The target is a DUF5615 domain-containing protein: MSRRKSSIPFFTDNDVPDDVGRFLWDSGHDVTRLRDVMLDSSADPVVAAACRQQGLVLITHNVKHFRAIVRDHEVTRGQVDTLNRIEMGCKQIRSKARMEAALSLIEAEWARAEAQKTGMRIWIGDEVIRIHR

The starting nanobody, numbered sequentially along the chain: EVQLVESGGGLVQPGGSLRLSCAASGFTSRIIRNIGWVRRAPGKGEELVARMIGFGGSTYYADSVKGRFTISADISKNTAYLQMNSLRVEDTAVYYCARPAYGGASSGAFDIWGQGTLVTVSS

Predicted complex (target, then binder):
Amino acid sequence: MSRRKSSIPFFTDNDVPDDVGRFLWDSGHDVTRLRDVMLDSSADPVVAAACRQQGLVLITHNVKHFRAIVRDHEVTRGQVDTLNRIEMGCKQIRSKARMEAALSLIEAEWARAEAQKTGMRIWIGDEVIRIHR
Amino acid sequence: EVQLVESGGGLVQPGGSLRLSCAASGFTSRIIRNIGWVRRAPGKGEELVARMIGFGGSTYYADSVKGRFTISADISKNTAYLQMNSLRVEDTAVYYCARPAYGGASSGAFDIWGQGTLVTVSS
């Protein structure tokens, strides 16, 4: 029921296998792929800023790099960063299966994050899914 | 169920202006940034007129409309717009807004279409 009346605005980094985005799209969510926007290749801080500005949920396997970008942004601005993101800490080959396992949890957490006006941050490992609040 | 509904078409003289609107309902609010405008003139095939290319403000325009048409979106209203200025008789067509299929932003494929709105440019 809630799945048909709401969508999550995902944004996939180029290191996320395409079948992950396809699955999320087929599940009723919006998905923008980095390769489909006409950004110059490689400006990850610009990608993070655009996702913040547009309320998108970044999905990436490049977890350490985006954590560093978030920390630098927090230090520079003196404010907590609210970049919504799904951090893929699983093997790349397993990404779709792990996203399938996590989707209902992600949907519930997004509803909570929107209701409380807080960011959403989820880490998906090979065996464990962690919500960071 | 995603729906796209166009409005704003009508009769206008050459040199005139119209603004078309494309209202999205359902869960398309984020995809409204990727909406394209396609037109079909009588006896002719479909022509991609303009498209928003994700975020960052990048756009595509067909050569036939560059400098005269402007695509934009208001995310808070789930609405995309096509501002058409300096209209010519050859701009006469049914105009459709459409959402790209998954991966279609690169290939130009669209999977959800509005009903169309007629624009007639005639003196």
């Amino acid at each position: 029921m809630s799945r048909r009346k709401s969508s999550i605005p995902f944004f996939t980094d180029n290191d996320v296998p395409d079948d992950v985005g396809r699955f999320l799209w087929d599940s009723g969510h919006d998905v923008t792929r980095l390769r489909d926007v006409m950004l110059d290749s490689s400006a990850d801080p610009v990608v993070a800023a655009a996702c913040r500005q547009q309320g998108l949920v970044l999905i990436t396997h490049n977890v350490k790099h985006f954590r560093a970008i978030v920390r630098d942004h927090e230090v520079t601005r003196g404010q907590v960063d609210t970049l919504n993101r799904i951090e893929m800490g699983c093997k790349q080959i397993r990404s779709k299966a792990r996203m399938e396992a996590a989707l209902s949890l992600i949907e519930a957490e997004w509803a909570r994050a929107e209701a409380q006006k807080t960011g959403m941050r989820i880490w998906i490992g090979d065996e464990v899914i962690r919500i960071h609040r | 169920e995603v729906q796209l509904v166009e409005s704003g078409g009508g009769l206008v003289q050459p040199g005139g202006s119209l603004r078309l609107s494309c209202a999205a309902s359902g869960f398309t609010s984020r995809i409204i940034r990727n909406i394209g405008w396609v037109r079909r003139a009588p006896g002719k095939g479909e022509e991609l007129v303009a498209r928003m290319i994700g975020f960052g403000g990048s756009t595509y325009y067909a050569d036939s409309v560059k400098g005269r048409f402007t695509i934009s979106a208001d995310i808070s209203k789930n609405t995309a717009y096509l501002q058409m200025n300096s209209l010519r008789v050859e701009d006469t067509a049914v105009y459709y807004c459409a959402r790209p299929a998954y991966g279609g932003a690169s290939s130009g494929a669209f999977d959800i279409w509005g009903q169309g709105t007629l624009v007639t440019v005639s003196s």

Every structure and binding effect described here is a computational prediction, not a measurement.

## Candidate 1: F55W+G56E

In the binder's CDR2, F55 rested against a hydrophobic patch of target F11, V37, A50 and L56, while G56 grazed target Q54. F55W+G56E appeared to impair predicted binding. No reliable pose emerged, so neither the larger ring nor the added charge could be singled out.

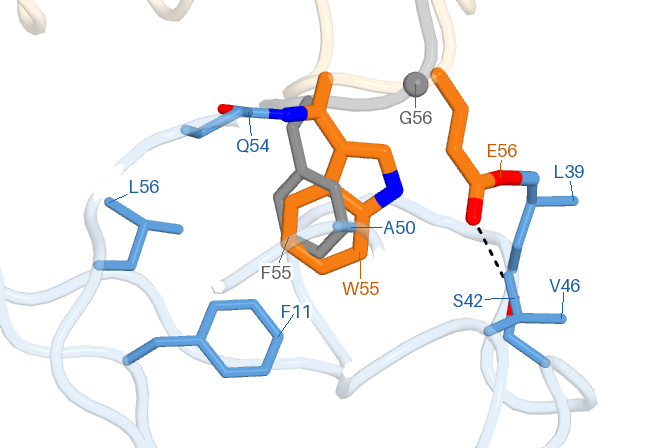
F55W+G56E near target F11, A50, Q54 and L56, with old side chains in gray, new ones in orange and target residues in blue. Here and below, any dashes link polar atoms that lie close in one sampled model; only those that persist from model to model count as bonds in the text.

## Candidate 2: S106R

S106, in CDR3, hydrogen-bonded to target D36. Following S106R, the binder was expected to bind about as tightly as the starting design, which remained the template. The arginine only brushed target R35 and D36, suggesting that the serine's bond was dispensable.

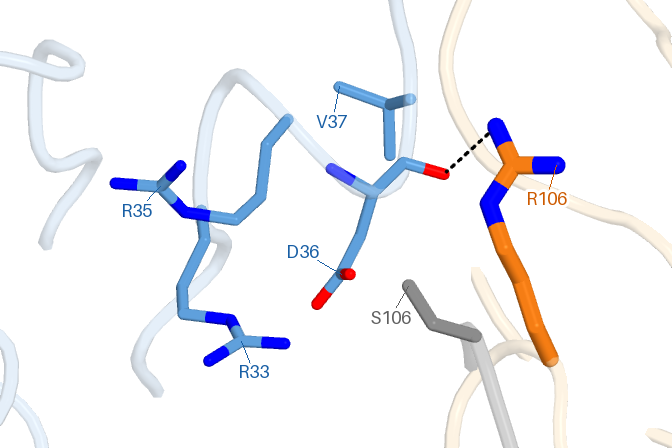
S106R beside target R35 and D36.

## Candidate 3: G56T+Y102Q

G56 had little contact, but Y102 in CDR3 nestled among target D18, G21, R22, W25, V31 and R33, hydrogen-bonding to the D18 side chain and the backbone of D18 and R22. G56T+Y102Q made the modelled binder less sticky toward the target. It could not be placed with confidence. Losing the ring was a plausible cause, although the threonine may have contributed.

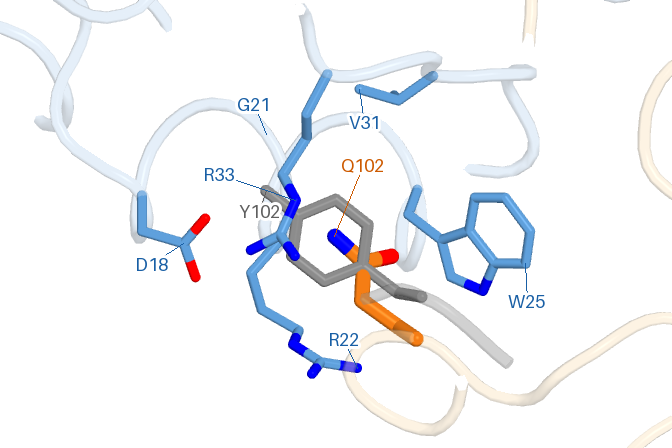
Y102Q laid onto the template's pose, among target D18, R22 and W25.

## Candidate 4: S106Q

This change put glutamine in place of the serine bonded to target D36. S106Q appeared to have essentially no effect on predicted binding and was not kept. The glutamine skimmed target R35 and D36, and the backbone of binder G26 gained a hydrogen bond to target R4. Again, the serine seemed to matter little.

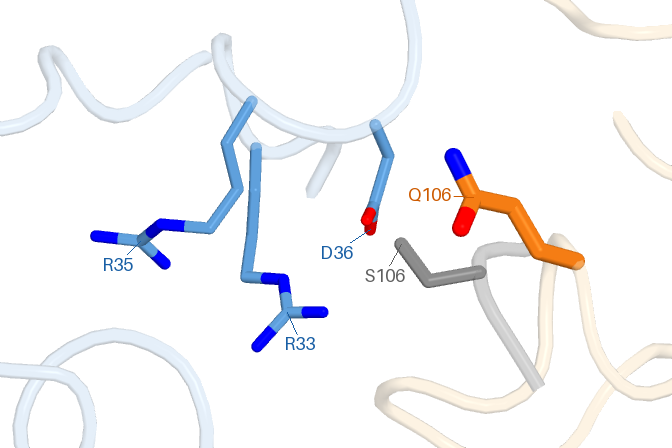
S106Q beside target R33, R35 and D36.

## Candidate 5: N34H

N34, in CDR1, made only faint contact with target T32. After N34H, the binder was predicted to bind far more tightly, and it became the template.

The histidine packed against target W25 and T32 and hydrogen-bonded to target D30. Its ring probably filled space that asparagine left open while still offering a polar partner to the acid. The pose also shifted: binder S58 settled against target V37, and binder F55 came away from target F11, V37 and A50.

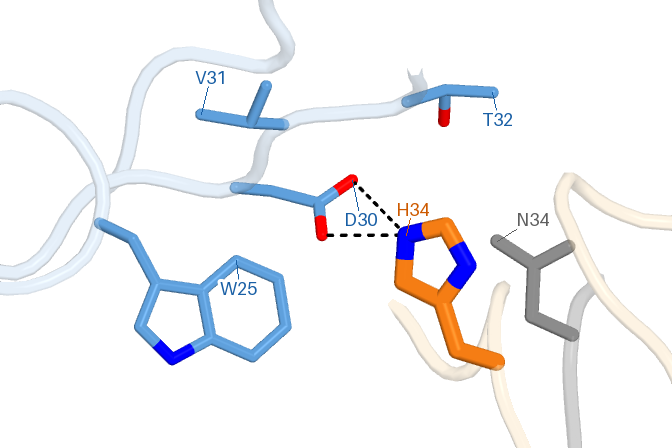
N34H with target W25, D30, V31 and T32.

## Candidate 6: H34F+Y102Q

These changes replaced the histidine contacting target W25, D30 and T32, and the tyrosine bonded to target D18. In the prediction, H34F+Y102Q left the binder far less sticky than the template. There was no dependable pose to inspect. Phenylalanine cannot make histidine's hydrogen bond and glutamine lacks tyrosine's broad face, so either or both could have been responsible.

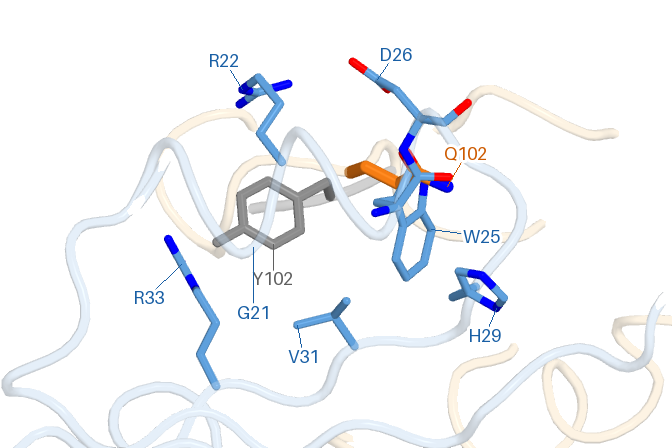
Y102Q overlaid on the template's pose, near target G21, R22 and W25.

## Candidate 7: R33I+P100D

Binder R33, in CDR1, hydrogen-bonded to target Q54, and P100, in CDR3, lay at the edge of target W25. R33I+P100D appeared to impair computed binding severely.

The isoleucine only grazed target T32, Q54 and L56, and the aspartate stayed marginal to W25. As the pose moved, binder H34 lost its packing against target W25, and binder S58 left target V37. New contacts, from H34 to target T32 and from F55 to target F11 and A50, evidently did not compensate. The two changes' shares of the loss could not be separated.

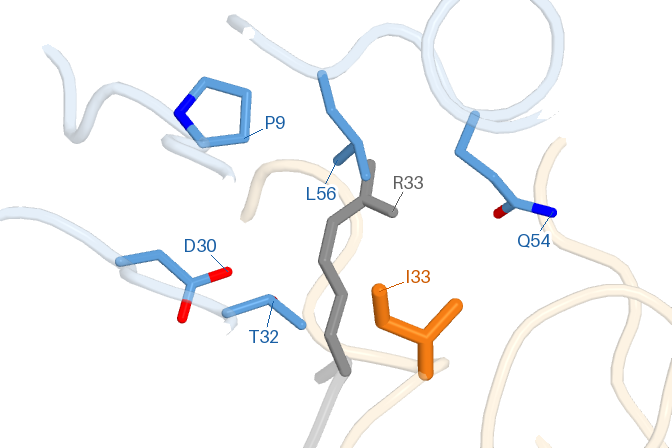
Binder R33I near target D30, T32, Q54 and L56.

## Candidate 8: R33G+Y102N

This pair removed the arginine bonded to target Q54 and the tyrosine lying along the target helix that carries D18 and W25. With R33G+Y102N, the binder was expected to bind far less tightly. No trustworthy pose was found, but the much smaller replacements probably could not reach the old partners.

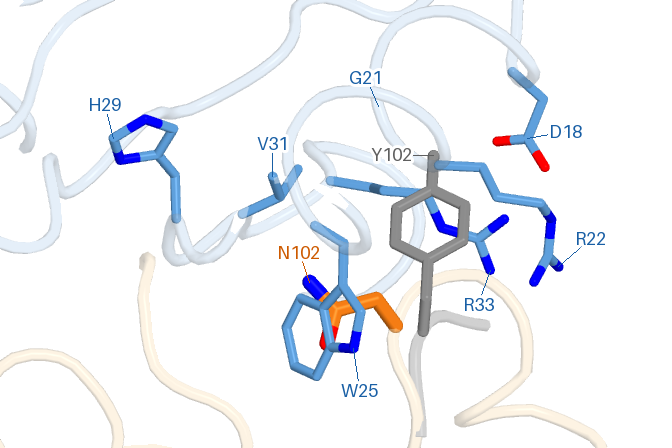
Y102N superimposed on the template's pose, with target D18, R22 and W25.

## Candidate 9: F27L+F55N

In the template, F27 of CDR1 leaned on target R4, and F55 only just reached target Q54. F27L+F55N rendered the modelled binder stickier, and both changes were carried forward alongside N34H.

L27 had no consistent target contact, and N55 still only brushed Q54, so the contacts did not explain the gain. Neither phenylalanine seemed necessary in this pose.

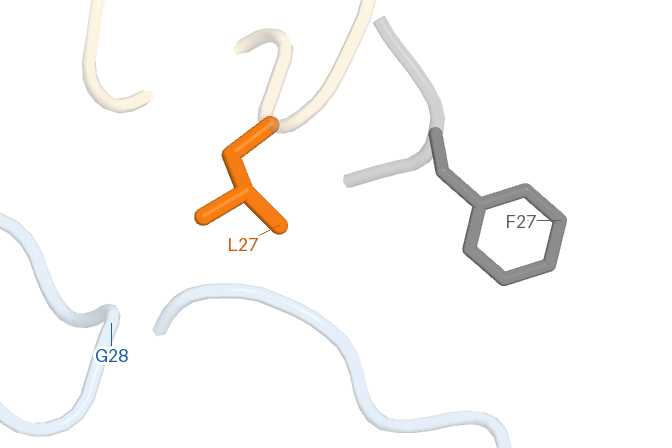
F27L near target G28, with the previous binder laid onto the new pose.

## Candidate 10: A105H

A105, in CDR3, sat against target D36. A105H appeared to weaken predicted binding greatly. The histidine lost that packing and made only a glancing contact with target T32, while binder S58 came off target V37. A likely reading is that a methyl group fitted here and a ring did not.

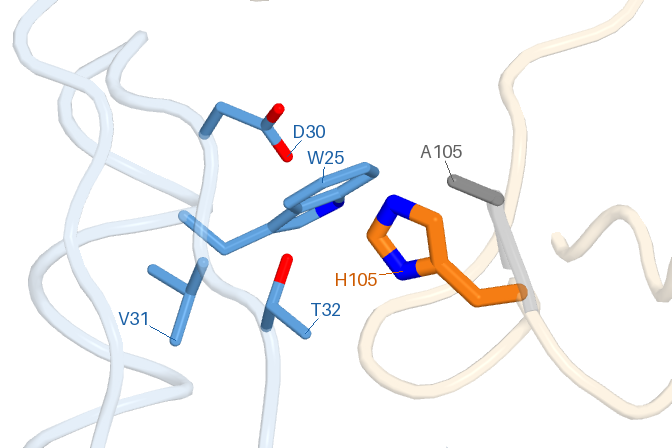
A105H near target W25, D30 and T32, with the template laid onto the new pose.

## Candidate 11: R30I+R99Y

R30, in CDR1, lightly touched target S7 and D30, while R99, in CDR3, lay against target W25. Following R30I+R99Y, the binder was predicted to hold the target far less tightly. Its pose was uncertain. Removing two positive charges near a site with several aspartates may have hurt, as may disturbing the contact with W25, but neither change was tested alone.

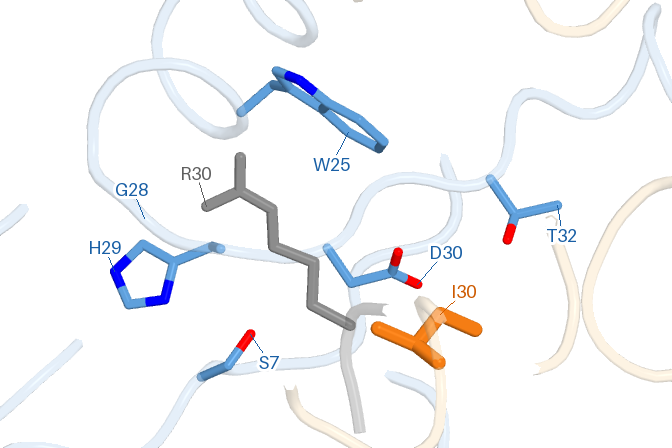
R30I placed on the template's pose, near target S7, G28 and D30.

## Candidate 12: Y102F

This change removed only the hydroxyl of Y102, which hydrogen-bonded to the side chain and backbone of target D18. Y102F made the binder far less sticky in the prediction.

The ring kept all six packing partners, but the hydrogen bonds disappeared, and binder R33 lost its packing against target L56. This pointed to the hydroxyl as an important anchor that aromatic packing alone could not replace.

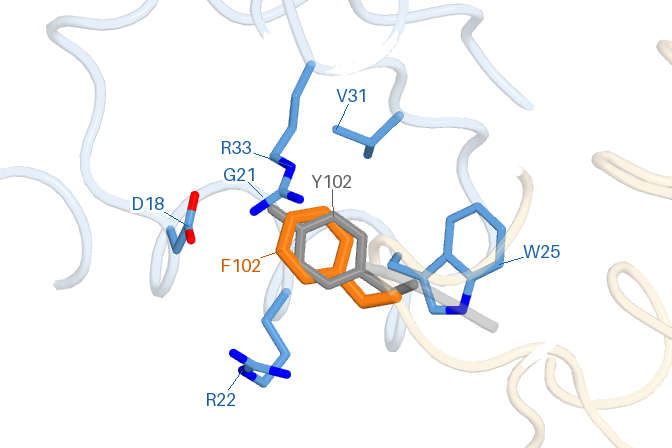
Y102F among target D18, G21, R22, W25, V31 and R33.

## Candidate 13: P100M

P100 had only marginal contact with target W25. P100M appeared to reduce computed binding. Methionine touched W25 just as lightly, so the contacts offered no explanation. Proline's rigid backbone may have helped shape CDR3, which would also fit the result for R33I+P100D.

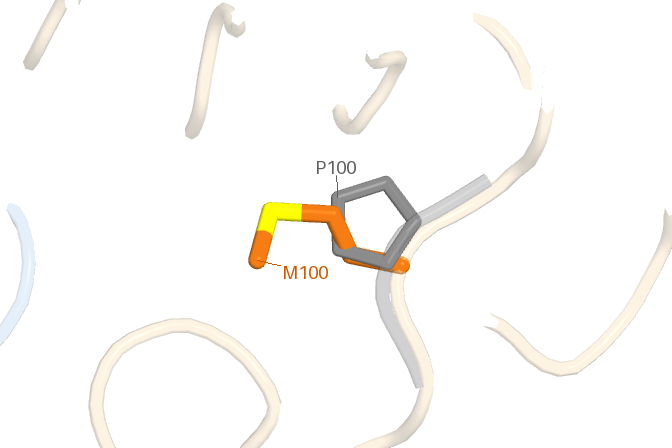
P100M, with no target residue close enough to be drawn.

## Candidate 14: G57L

G57, in CDR2, scarcely reached target V37. After G57L, the binder was expected to bind more tightly, and this became the template.

The leucine packed against V37, probably covering hydrophobic surface that glycine had left exposed. The backbone of binder G54 also gained a hydrogen bond to target Q54, although binder R33 stopped packing against target L56.

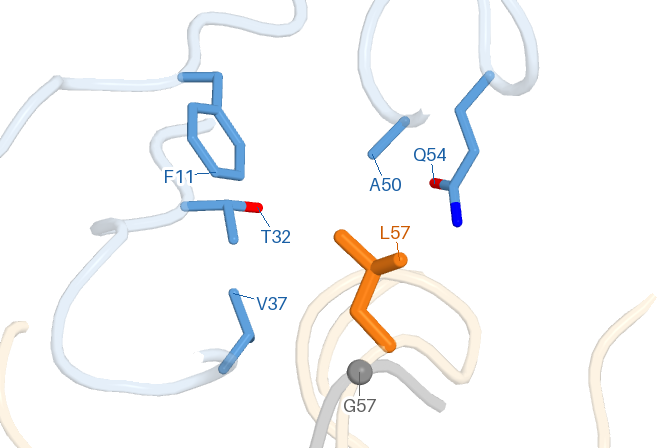
G57L with target F11, V37, A50 and Q54.

## Candidate 15: T28L

T28, in CDR1, grazed target S7. T28L left the modelled binder about as sticky as before and was not adopted. The leucine merely skimmed target G28, consistent with a position on the rim of the interface.

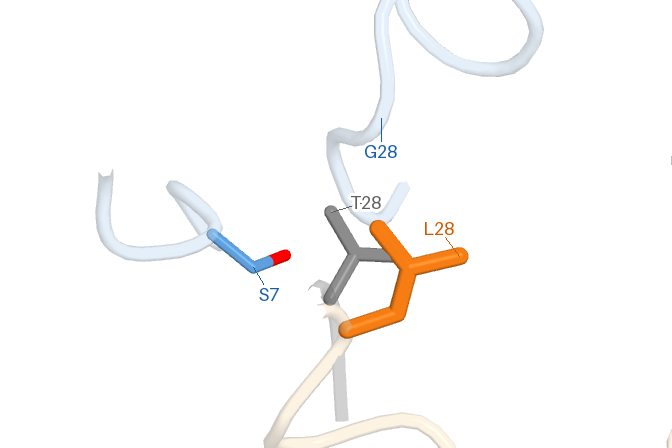
T28L near target S7 and G28.

## What the predictions favor

The best design carried F27L+N34H+F55N+G57L. It had a confidently modelled interface and was predicted to bind far better than the start.

Its sequence: EVQLVESGGGLVQPGGSLRLSCAASGLTSRIIRHIGWVRRAPGKGEELVARMIGNGLSTYYADSVKGRFTISADISKNTAYLQMNSLRVEDTAVYYCARPAYGGASSGAFDIWGQGTLVTVSS

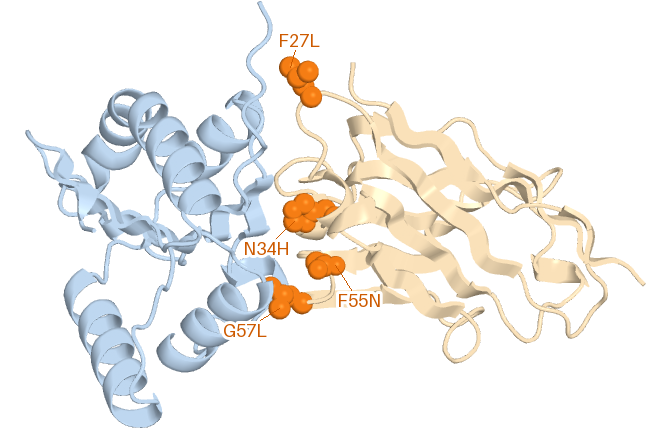
The whole final complex, with the target in pale blue, the binder in pale orange and side chains that differ from the start as orange spheres.

The predictions favor a binder that surrounds target W25 with side chains able to pack and hydrogen-bond at once. The clearest cases are tyrosine at binder position 102, with its hydroxyl on target D18, and histidine at 34, bonded to target D30 and the backbone of V31.

Three binder arginines look worth keeping, though each was changed only as part of a pair. In the final model, R99 lay against target W25, and R30 contacted target P9 and the backbone of S7. Binder R33 formed a salt bridge with target D30 and hydrogen bonds to target T32 and Q54.

Around target V37, the predictions favor leucine at binder position 57, packing alongside I53 and S58. Binder positions 28 and 106 tolerated the replacements tried, and 27 and 55 did not need aromatic rings once H34 was present. The changes to avoid are removing the hydroxyl at 102, putting a bulky residue in place of alanine at 105, and replacing the proline at 100, however little it touches the target.